The target was UPF0342 protein Bsph_0375, from Bacilli: MVNIYNDINALEATFRKTPEFEALQAAVEVVKSDEEALNVFKNFRKIQIELQKKQLAGEELLEDELVYAQKASQLVQQNEKISAMLEAEMKLSKVIEEVNRILIKPIQGLYEDIQ

The starting binder was an antibody Fv: VH: EVQLVESGGGLVQPGGSLRLSCAASGFILFFFSMNWVRQAPGKGLEWVGEIGAPLEGGTTHYAESVKGRFTISRDDSKNSLYLQMNSLKTEDTAVYYCARGKQYKGLWQEPVDVDFPWGQGTTVTVSS VL: DIVMTQTPLSLSVTPGQPASISCKSSQSLLDYYGKFRLNWVLQKPGQSPQRLIYEGSNLDSGVPDRFSGSGSGTDFTLKISRVEAEDVGVYYCMQDLELLTFGQGTKLEIK

This is the structural model for those sequences.
């Protein structure tokens, strides 16, 4: 019987050692150590979640909500520590995408001759 | 309500330059990638290029037909998207649309496909 | 680049009759969330494009249920169960898996 979980556990261990994961881990600690950066990021995430909920519910955004969200996004964009953390997150997400692509590829191959 | 309004089109000679603008309202541009799409007279839709959301790195990609001549930029403080067109050719004659792309969602969130707003378009004519 | 091929390129339909448009991609449009990144866009005469269907089969808000999308992988179909006068225009399939690529368009006219 094939046991995929041994390979999954090995993959997780390797994943935690990737430069991309370590860079994100370090960048997160830098943001958490800076009270101002942490508060700016927390507020931004709260706003992002609230706006997403309204969009899914088909609700229009109020003008003051748009102005507030715009200001929050500017503060995030101007913060070098937050920007570095999000850049690290983006690089790590590419690793995840590559893993998924590799796993999906053989499935797609099974159907290529059938169409 | 979500709106996209293009401007800056006009008549320009081959080899000239033109800068298009796209003003967004009703949503926060910062969270989205954005696209430019054009349509030559009597022809179909052609993708011109994209710019990613700032938190995704803000990277740009271009169709081969415009690469090296066109530059996409954004000013999220003004909720605006721009297309700088240099070394224009007669085949660049088209209506240019901006269109909202994918929303930045963070590392682990599945994209949610809400809608796909387009502007009204602005006409660029490249002629002697 | 993902090439999108539409057939037919022109379609003339008697009002009340069904219409069907085919779109084929040069590679699978399945994303890693298990969604097909295939959209159908309508451009009515003198208007900007508007999306009708996303993820292969989901109707956008406000789109009449006489429109339907089906298909998987590389082969997708848009169907209109009963064509009405307001449905005239050019229909494009569009992939958004890797950048954006449009099909050539299918012009729908009323006989």
């Amino acid at each position: 019987m094939v046991n995929i979980y041994n390979d999954i556990n090995a993959l997780e261990a390797t994943f935690r050692k990737t430069p991309e994961f370590e860079a994100l881990q370090a960048a997160v600690e830098v943001v958490k150590s800076d009270e101002e950066a942490l508060n700016v990021f927390k507020n931004f995430r709260k706003i992002q979640i609230e706006l997403q909920k309204k969009q899914l519910a088909g609700e229009e955004l109020l003008e003051d909500e748009l102005v507030y969200a715009q200001k929050a996004s500017q503060l995030v964009q101007q913060n070098e520590k937050i920007s570095a953390m999000l850049e690290a997150e983006m690089k790590l997400s590419k690793v995840i995408e590559e893993v998924n692509r590799i796993l999906i590829k053989p499935i797609q191959g099974l159907y290529e001759d059938i169409q | 309500e979500v709106q996209l309004v293009e401007s800056g089109g006009g008549l320009v000679q081959p080899g000239g330059s033109l800068r298009l603008s796209c003003a967004a309202s009703g949503f926060i541009l910062f969270f989205f990638s954005m696209n430019w799409v054009r349509q030559a007279p009597g022809k179909g839709l052609e993708w011109v290029g994209e710019i990613g959301a700032p938190l995704e790195g803000g990277t740009t990609h271009y169709a081969e037909s415009v690469k090296g001549r066109f530059t996409i930029s954004r000013d999220d403080s003004k909720n605006s998207l721009y297309l700088q067109m240099n070394s224009l050719k007669t085949e660049d004659t088209a209506v240019y649309y901006c269109a909202r792309g994918k929303q930045y969602k963070g590392l682990w969130q599945e994209p949610v496909d809400v809608d796909f707003p387009w502007g009204q378009g602005t006409t660029v004519t490249v002629s002697s | 680049d993902i090439v999108m091929t539409q057939t037919p390129l022109s379609l003339s339909v008697t009002p009340g009759q069904p219409a069907s448009i085919s779109c084929k991609s040069s590679q699978s449009l399945l994303d890693y969330y298990g969604k097909f990144r295939l959209n159908w866009v309508l451009q009515k005469p003198g208007q900007s494009p508007q999306r009708l269907i996303y993820e292969g089969s989901n109707l956008d808000s406000g789109v009449p249920d006489r429109f339907s999308g089906s298909g998987s992988g590389t082969d997708f179909t848009l169907k209109i169960s009963r064509v009405e006068a307001e449905d005239v225009g050019v229909y494009y399939c569009m992939q958004d898996l890797e950048l954006l690529t449009f099909g050539q368009g299918t012009k729908l006219e009323i006989k």

Let's look first at the site, which was largely helical. VH I28, F30, F31 and L55 covered a partly hydrophobic surface that included target F44, L66, A69 and L86. VH L107 lay against target E89, L92 and S93, while VL Y32 reached a polar stretch at E97 and N100.

Binder residues carry a VH or VL label, and unlabelled residues belong to the target. Numbering runs sequentially along each chain and follows no antibody scheme. Every structure and every change in binding here was computed, not measured. Each trial began from the baseline, the best design so far.

## Trial 1: VH 56 and 107

The first substitutions, VH E56→R in CDR-H2 and VH L107→K in CDR-H3, were together predicted to impair binding. VH E56 had only grazed M90, but VH L107 had rested against E89, L92 and S93, with a backbone hydrogen bond to E89. Neither new residue could be placed reliably. Lysine might seem a natural partner for E89, yet losing leucine's packing may have cost more, although the arginine could equally have been responsible. The baseline stood.

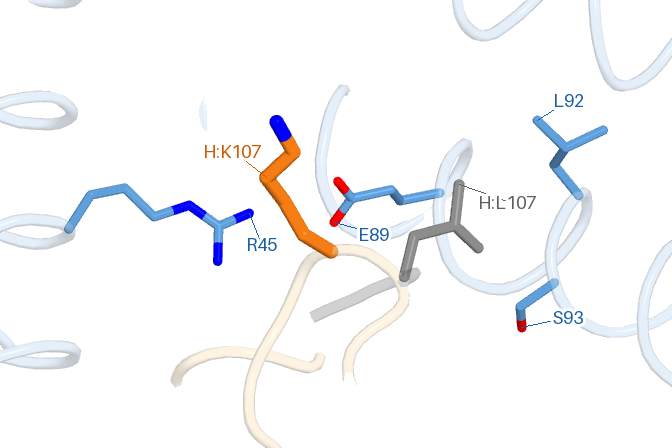
VH L107→K near target R45, E89, L92 and S93, with the old side chain gray, the new one orange and target residues blue. Throughout, dashed lines are the polar contacts of just the one model drawn; the description keeps to bonds found in a majority of the models.

## Trial 2: VH 107 and VL 32

Pairing VH L107→H with VL Y32→N in CDR-L1 left predicted affinity about the same. The histidine kept contact with E89 and S93 and exchanged L92 for M90, but lost the backbone hydrogen bond. The asparagine left E97, met R101 and formed a backbone hydrogen bond with N100. Elsewhere, VH F31 gained L51, and VH Y104 lost its hydrogen bond to E89. Gains and losses may have cancelled, and neither substitution was kept.

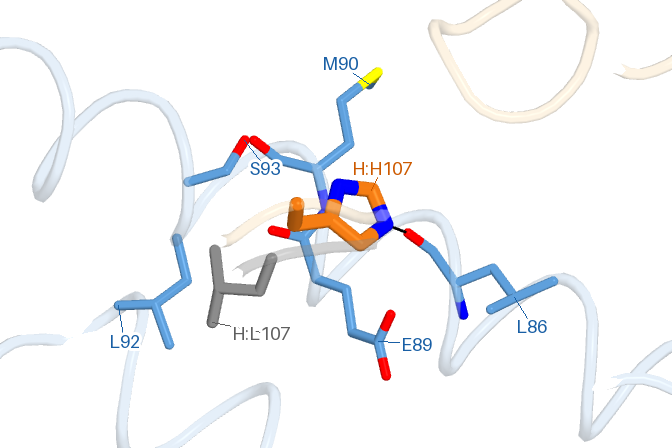
VH L107→H beside target E89, M90, L92 and S93.

## Trial 3: VL 32

With VL Y32→K alone, the design was about as likely to bind, by the model. Tyrosine had touched E97 and N100, whereas lysine touched only E97. No salt bridge appeared, so an opposite charge nearby was apparently not enough. The tyrosine stayed.

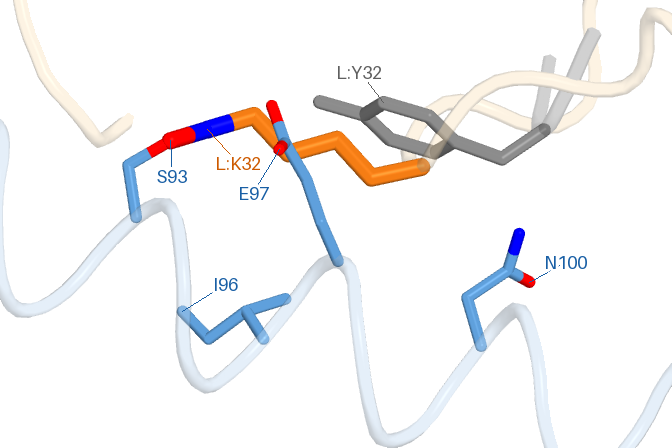
VL Y32→K with target S93, I96, E97 and N100.

## Trial 4: VH 105

Back in CDR-H3, VH K105→L increased predicted affinity. The lysine had scarcely reached Q48 and Q52. Leucine settled against L51 and Q52 and made a backbone hydrogen bond with Q48, probably because a branched, nonpolar side chain suited this helix face better than a flexible, charged one.

Other contacts shifted too. VH F31 traded Q48 for L51, framework residues VH D76 and S77 gained contacts with Q77 and Q74, and VH Y104 lost its hydrogen bonds to Q48 and E89. This design became the baseline.

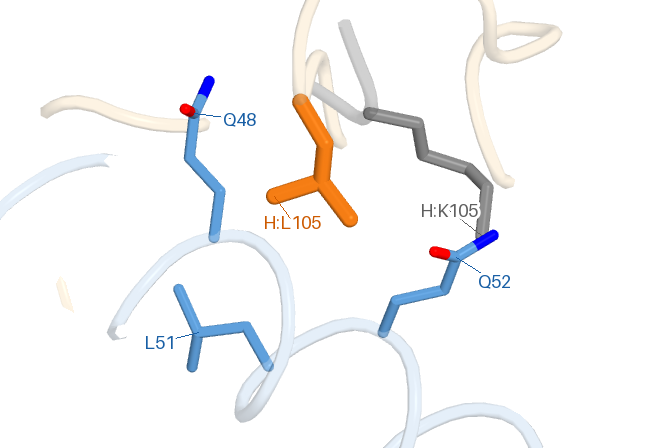
VH K105→L next to target Q48, L51 and Q52.

## Trial 5: VL 30

In CDR-L1, VL L30→H made little difference in silico. Like leucine, histidine leaned on Q108, and it added a hydrogen bond to that residue. Such a bond must replace bonds to water, which may explain why it brought no clear benefit. The leucine was retained.

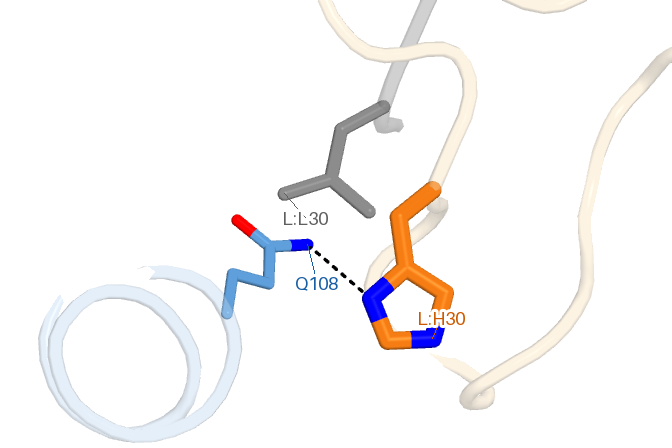
VL L30→H alongside target Q108.

## Trial 6: VH 28

Shortening a CDR-H1 side chain, through VH I28→V, was predicted to improve binding. Both residues sat against L66, A69 and Q70, so the contacts did not explain the gain. Perhaps valine, one carbon smaller but still hydrophobic, fitted with less strain. It joined the baseline.

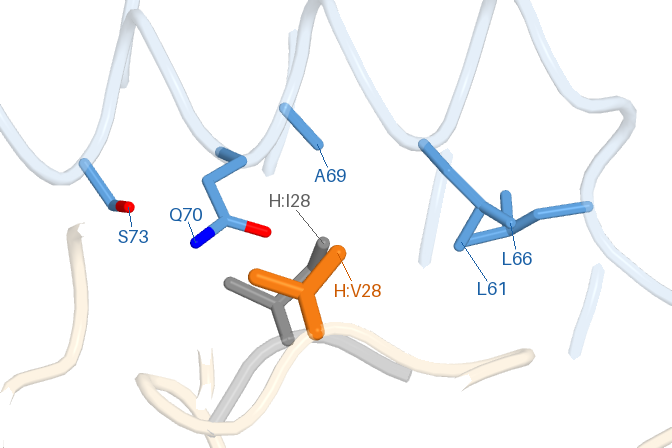
VH I28→V among target L61, L66, A69, Q70 and S73.

## Trial 7: VH 103

After VH Q103→F in CDR-H3, predicted affinity was essentially unchanged. Glutamine had brushed Q55, and phenylalanine lay against L51 instead. That hydrophobic pairing was chemically reasonable, but it gave no clear advantage here, and the baseline kept glutamine.

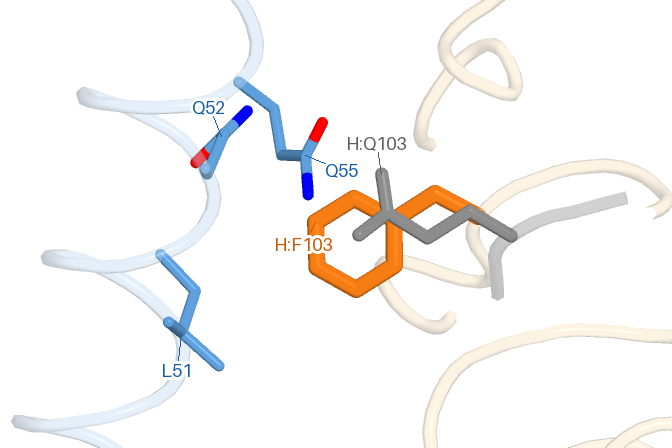
VH Q103→F near target L51, Q52 and Q55.

## Trial 8: VH 31 and 55

Combining VH F31→I in CDR-H1 with VH L55→E in CDR-H2 made the design far less likely to bind, by the model. VH F31 had contacted F44 and L51, and VH L55 had contacted F44 and L86. The replacements had no dependable modelled position. Removing an aromatic ring while bringing a charge to the same hydrophobic patch plausibly disrupted it, though the two effects could not be separated. Both substitutions were discarded.

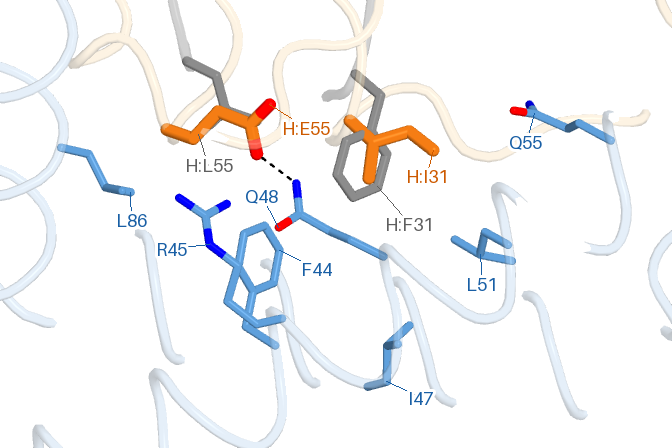
VH F31→I and VH L55→E with target residues including F44, L51 and L86.

## Trial 9: VH 114 and VL 32

A design carrying VH V114→K in CDR-H3 and VL Y32→S outperformed the baseline in silico. The VH position remained peripheral, skimming E59 where it had skimmed Q55. In this baseline the VL tyrosine had rested on N100. Serine hydrogen-bonded to E97, contacted R101 and made a backbone hydrogen bond with N100.

Meanwhile, VH L107 shifted from E89 and S93 toward R45 and Q48, and VH S77 gained a backbone hydrogen bond with Q74. A small hydroxyl side chain may have suited the polar stretch, but neither substitution was tested alone. Both were carried forward.

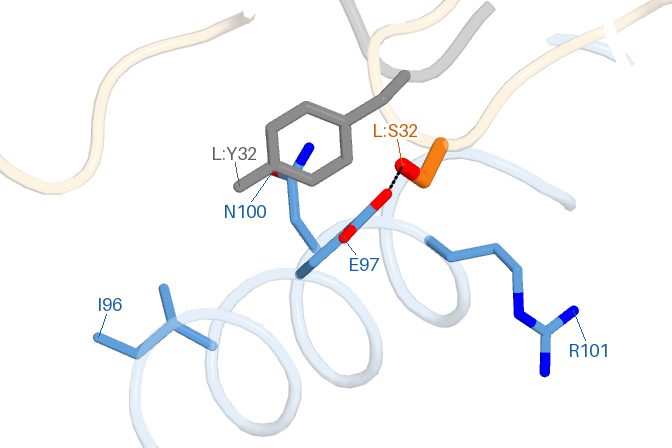
VL Y32→S beside target I96, E97, N100 and R101.

## Trial 10: VH 31

The single substitution VH F31→L sharply decreased predicted affinity. Phenylalanine had spanned F44 and L51, while leucine reached only F44. VH V28 also lost L66 and Q70, and VH D76 lost its hydrogen bond to Q77. Added contacts from VH L107 to E89, L92 and S93 did not compensate. Hydrophobicity alone seemed insufficient, and the ring's reach may have helped seat the whole loop. Phenylalanine stayed.

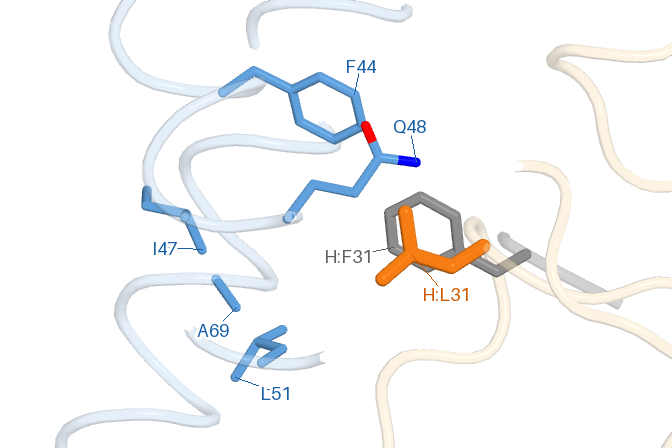
VH F31→L amid target F44, I47, Q48, L51 and A69.

## Trial 11: VL 32 and 33

The neighbouring substitutions VL S32→P and VL Y33→L underperformed in silico. Proline kept contact with R101 but lost serine's hydrogen bonds to E97 and N100. Leucine gave up tyrosine's contact with E97 and only just reached N100. VH V28 and L107 lost some packing as well. Proline has neither a hydroxyl nor a backbone NH, and the pair probably left this polar surface poorly matched. Neither was adopted.

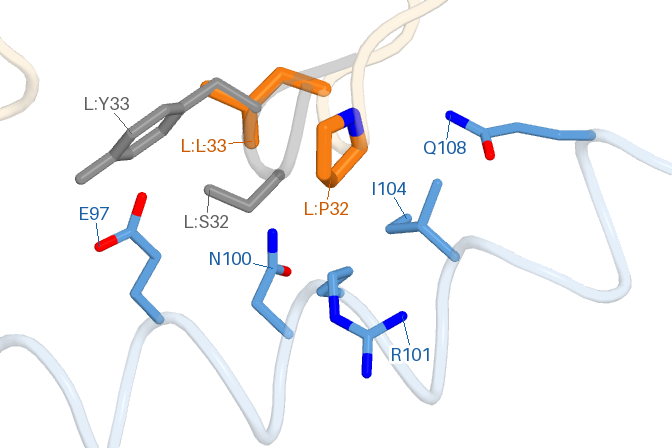
VL S32→P and VL Y33→L near target E97, N100, R101, I104 and Q108.

## Trial 12: VH 52 and 103

VH G52→E in CDR-H2, together with VH Q103→F, made the design more likely to bind, by the model. Neither the glycine nor the glutamate held a consistent target contact. Phenylalanine, however, now lay across L51, Q52 and Q55, where glutamine had only brushed Q55. VH F32 gained Q55, and VH W108 gained a backbone hydrogen bond with S93. VH L105 exchanged L51 for Q48, while VH L107 lost Q48 and VH D76 lost its bond to Q77.

Recall that this phenylalanine alone had been neutral in trial 7. The glutamate may have repositioned the loops, or the substitutions from trial 9 may have changed the setting. The pair entered the baseline.

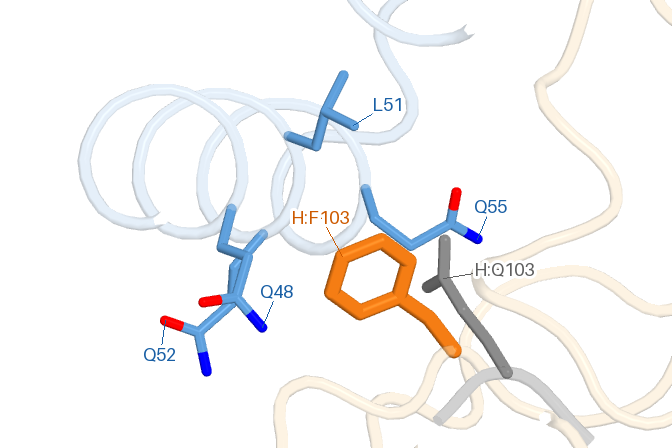
VH Q103→F with target Q48, L51, Q52 and Q55.

## Trial 13: VH 102

In CDR-H3, VH K102→R was predicted to impair binding. Neither residue steadily touched the target, so the effect was presumably indirect. VH W108 lost L92 and its backbone hydrogen bond with S93, and VH E56 lost its backbone hydrogen bond with K94. New contacts elsewhere with F44, L56 and Q108 apparently did not offset this. The lysine remained.

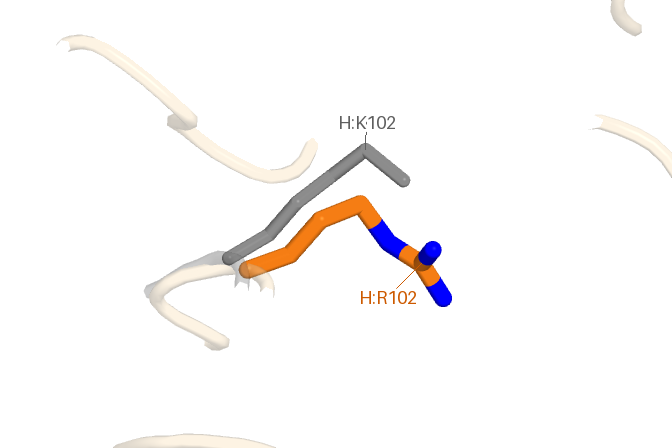
VH K102→R, with no target residue close enough to be drawn.

## Trial 14: VH 54

With VH P54→S in CDR-H2, predicted affinity decreased. Both residues made only glancing contact with Q77. VH L55 regained F44 and VH D76 its hydrogen bond to Q77, but VH E56 lost its backbone bond with K94, and VL S32 lost packing against N100. Proline's rigidity may have supported the loop's shape, and it was kept.

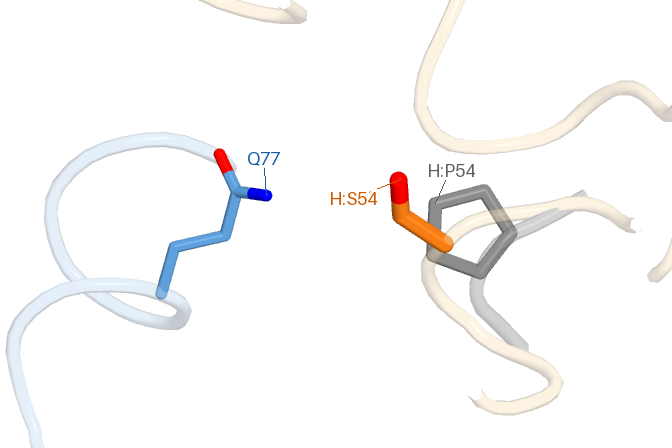
VH P54→S beside target Q77.

## The resulting design

The best design came from trial 12: VH: EVQLVESGGGLVQPGGSLRLSCAASGFVLFFFSMNWVRQAPGKGLEWVGEIEAPLEGGTTHYAESVKGRFTISRDDSKNSLYLQMNSLKTEDTAVYYCARGKFYLGLWQEPVDKDFPWGQGTTVTVSS VL: DIVMTQTPLSLSVTPGQPASISCKSSQSLLDSYGKFRLNWVLQKPGQSPQRLIYEGSNLDSGVPDRFSGSGSGTDFTLKISRVEAEDVGVYYCMQDLELLTFGQGTKLEIK

It carried VH I28→V, G52→E, Q103→F, K105→L and V114→K, plus VL Y32→S. It far outperformed the starting design in silico, and its interface was predicted with confidence.

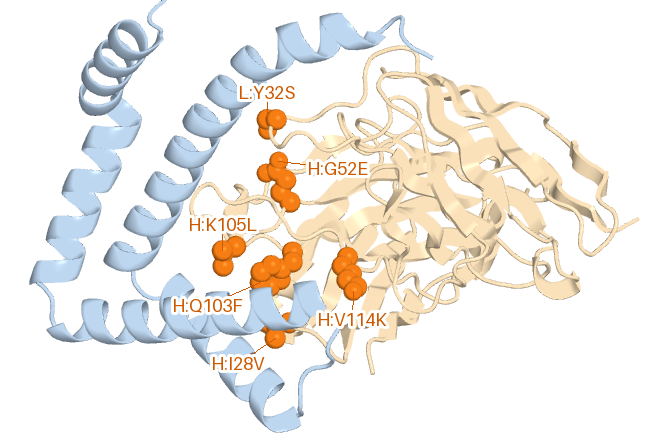
The whole final complex, with the target pale blue, the binder pale orange and side chains that differ from the start as orange spheres.

So what did this target want from a binder? The predictions favored a hydrophobic centre, with aromatic VH F30 and F31 on F44, compact VH V28 against L66 and A69, and VH L55 on L86. Along the helix from Q48 to Q55, they favored leucine at VH 105 and, in company with VH E52, phenylalanine at VH 103. VH W108, never itself varied, covered L24, L92, S93 and I96. At the polar stretch around E97, N100 and R101, they favored VL Y33 beside a small, polar VL S32, though that serine was introduced only together with VH K114.

The predictions argued most clearly against replacing the ring at VH 31 with an aliphatic side chain. Paired substitutions also cast doubt on charge at VH 55 or 107 and on proline at VL 32. Finally, they favored keeping VH P54 and K102, which hardly met the target but may have positioned the loops that did.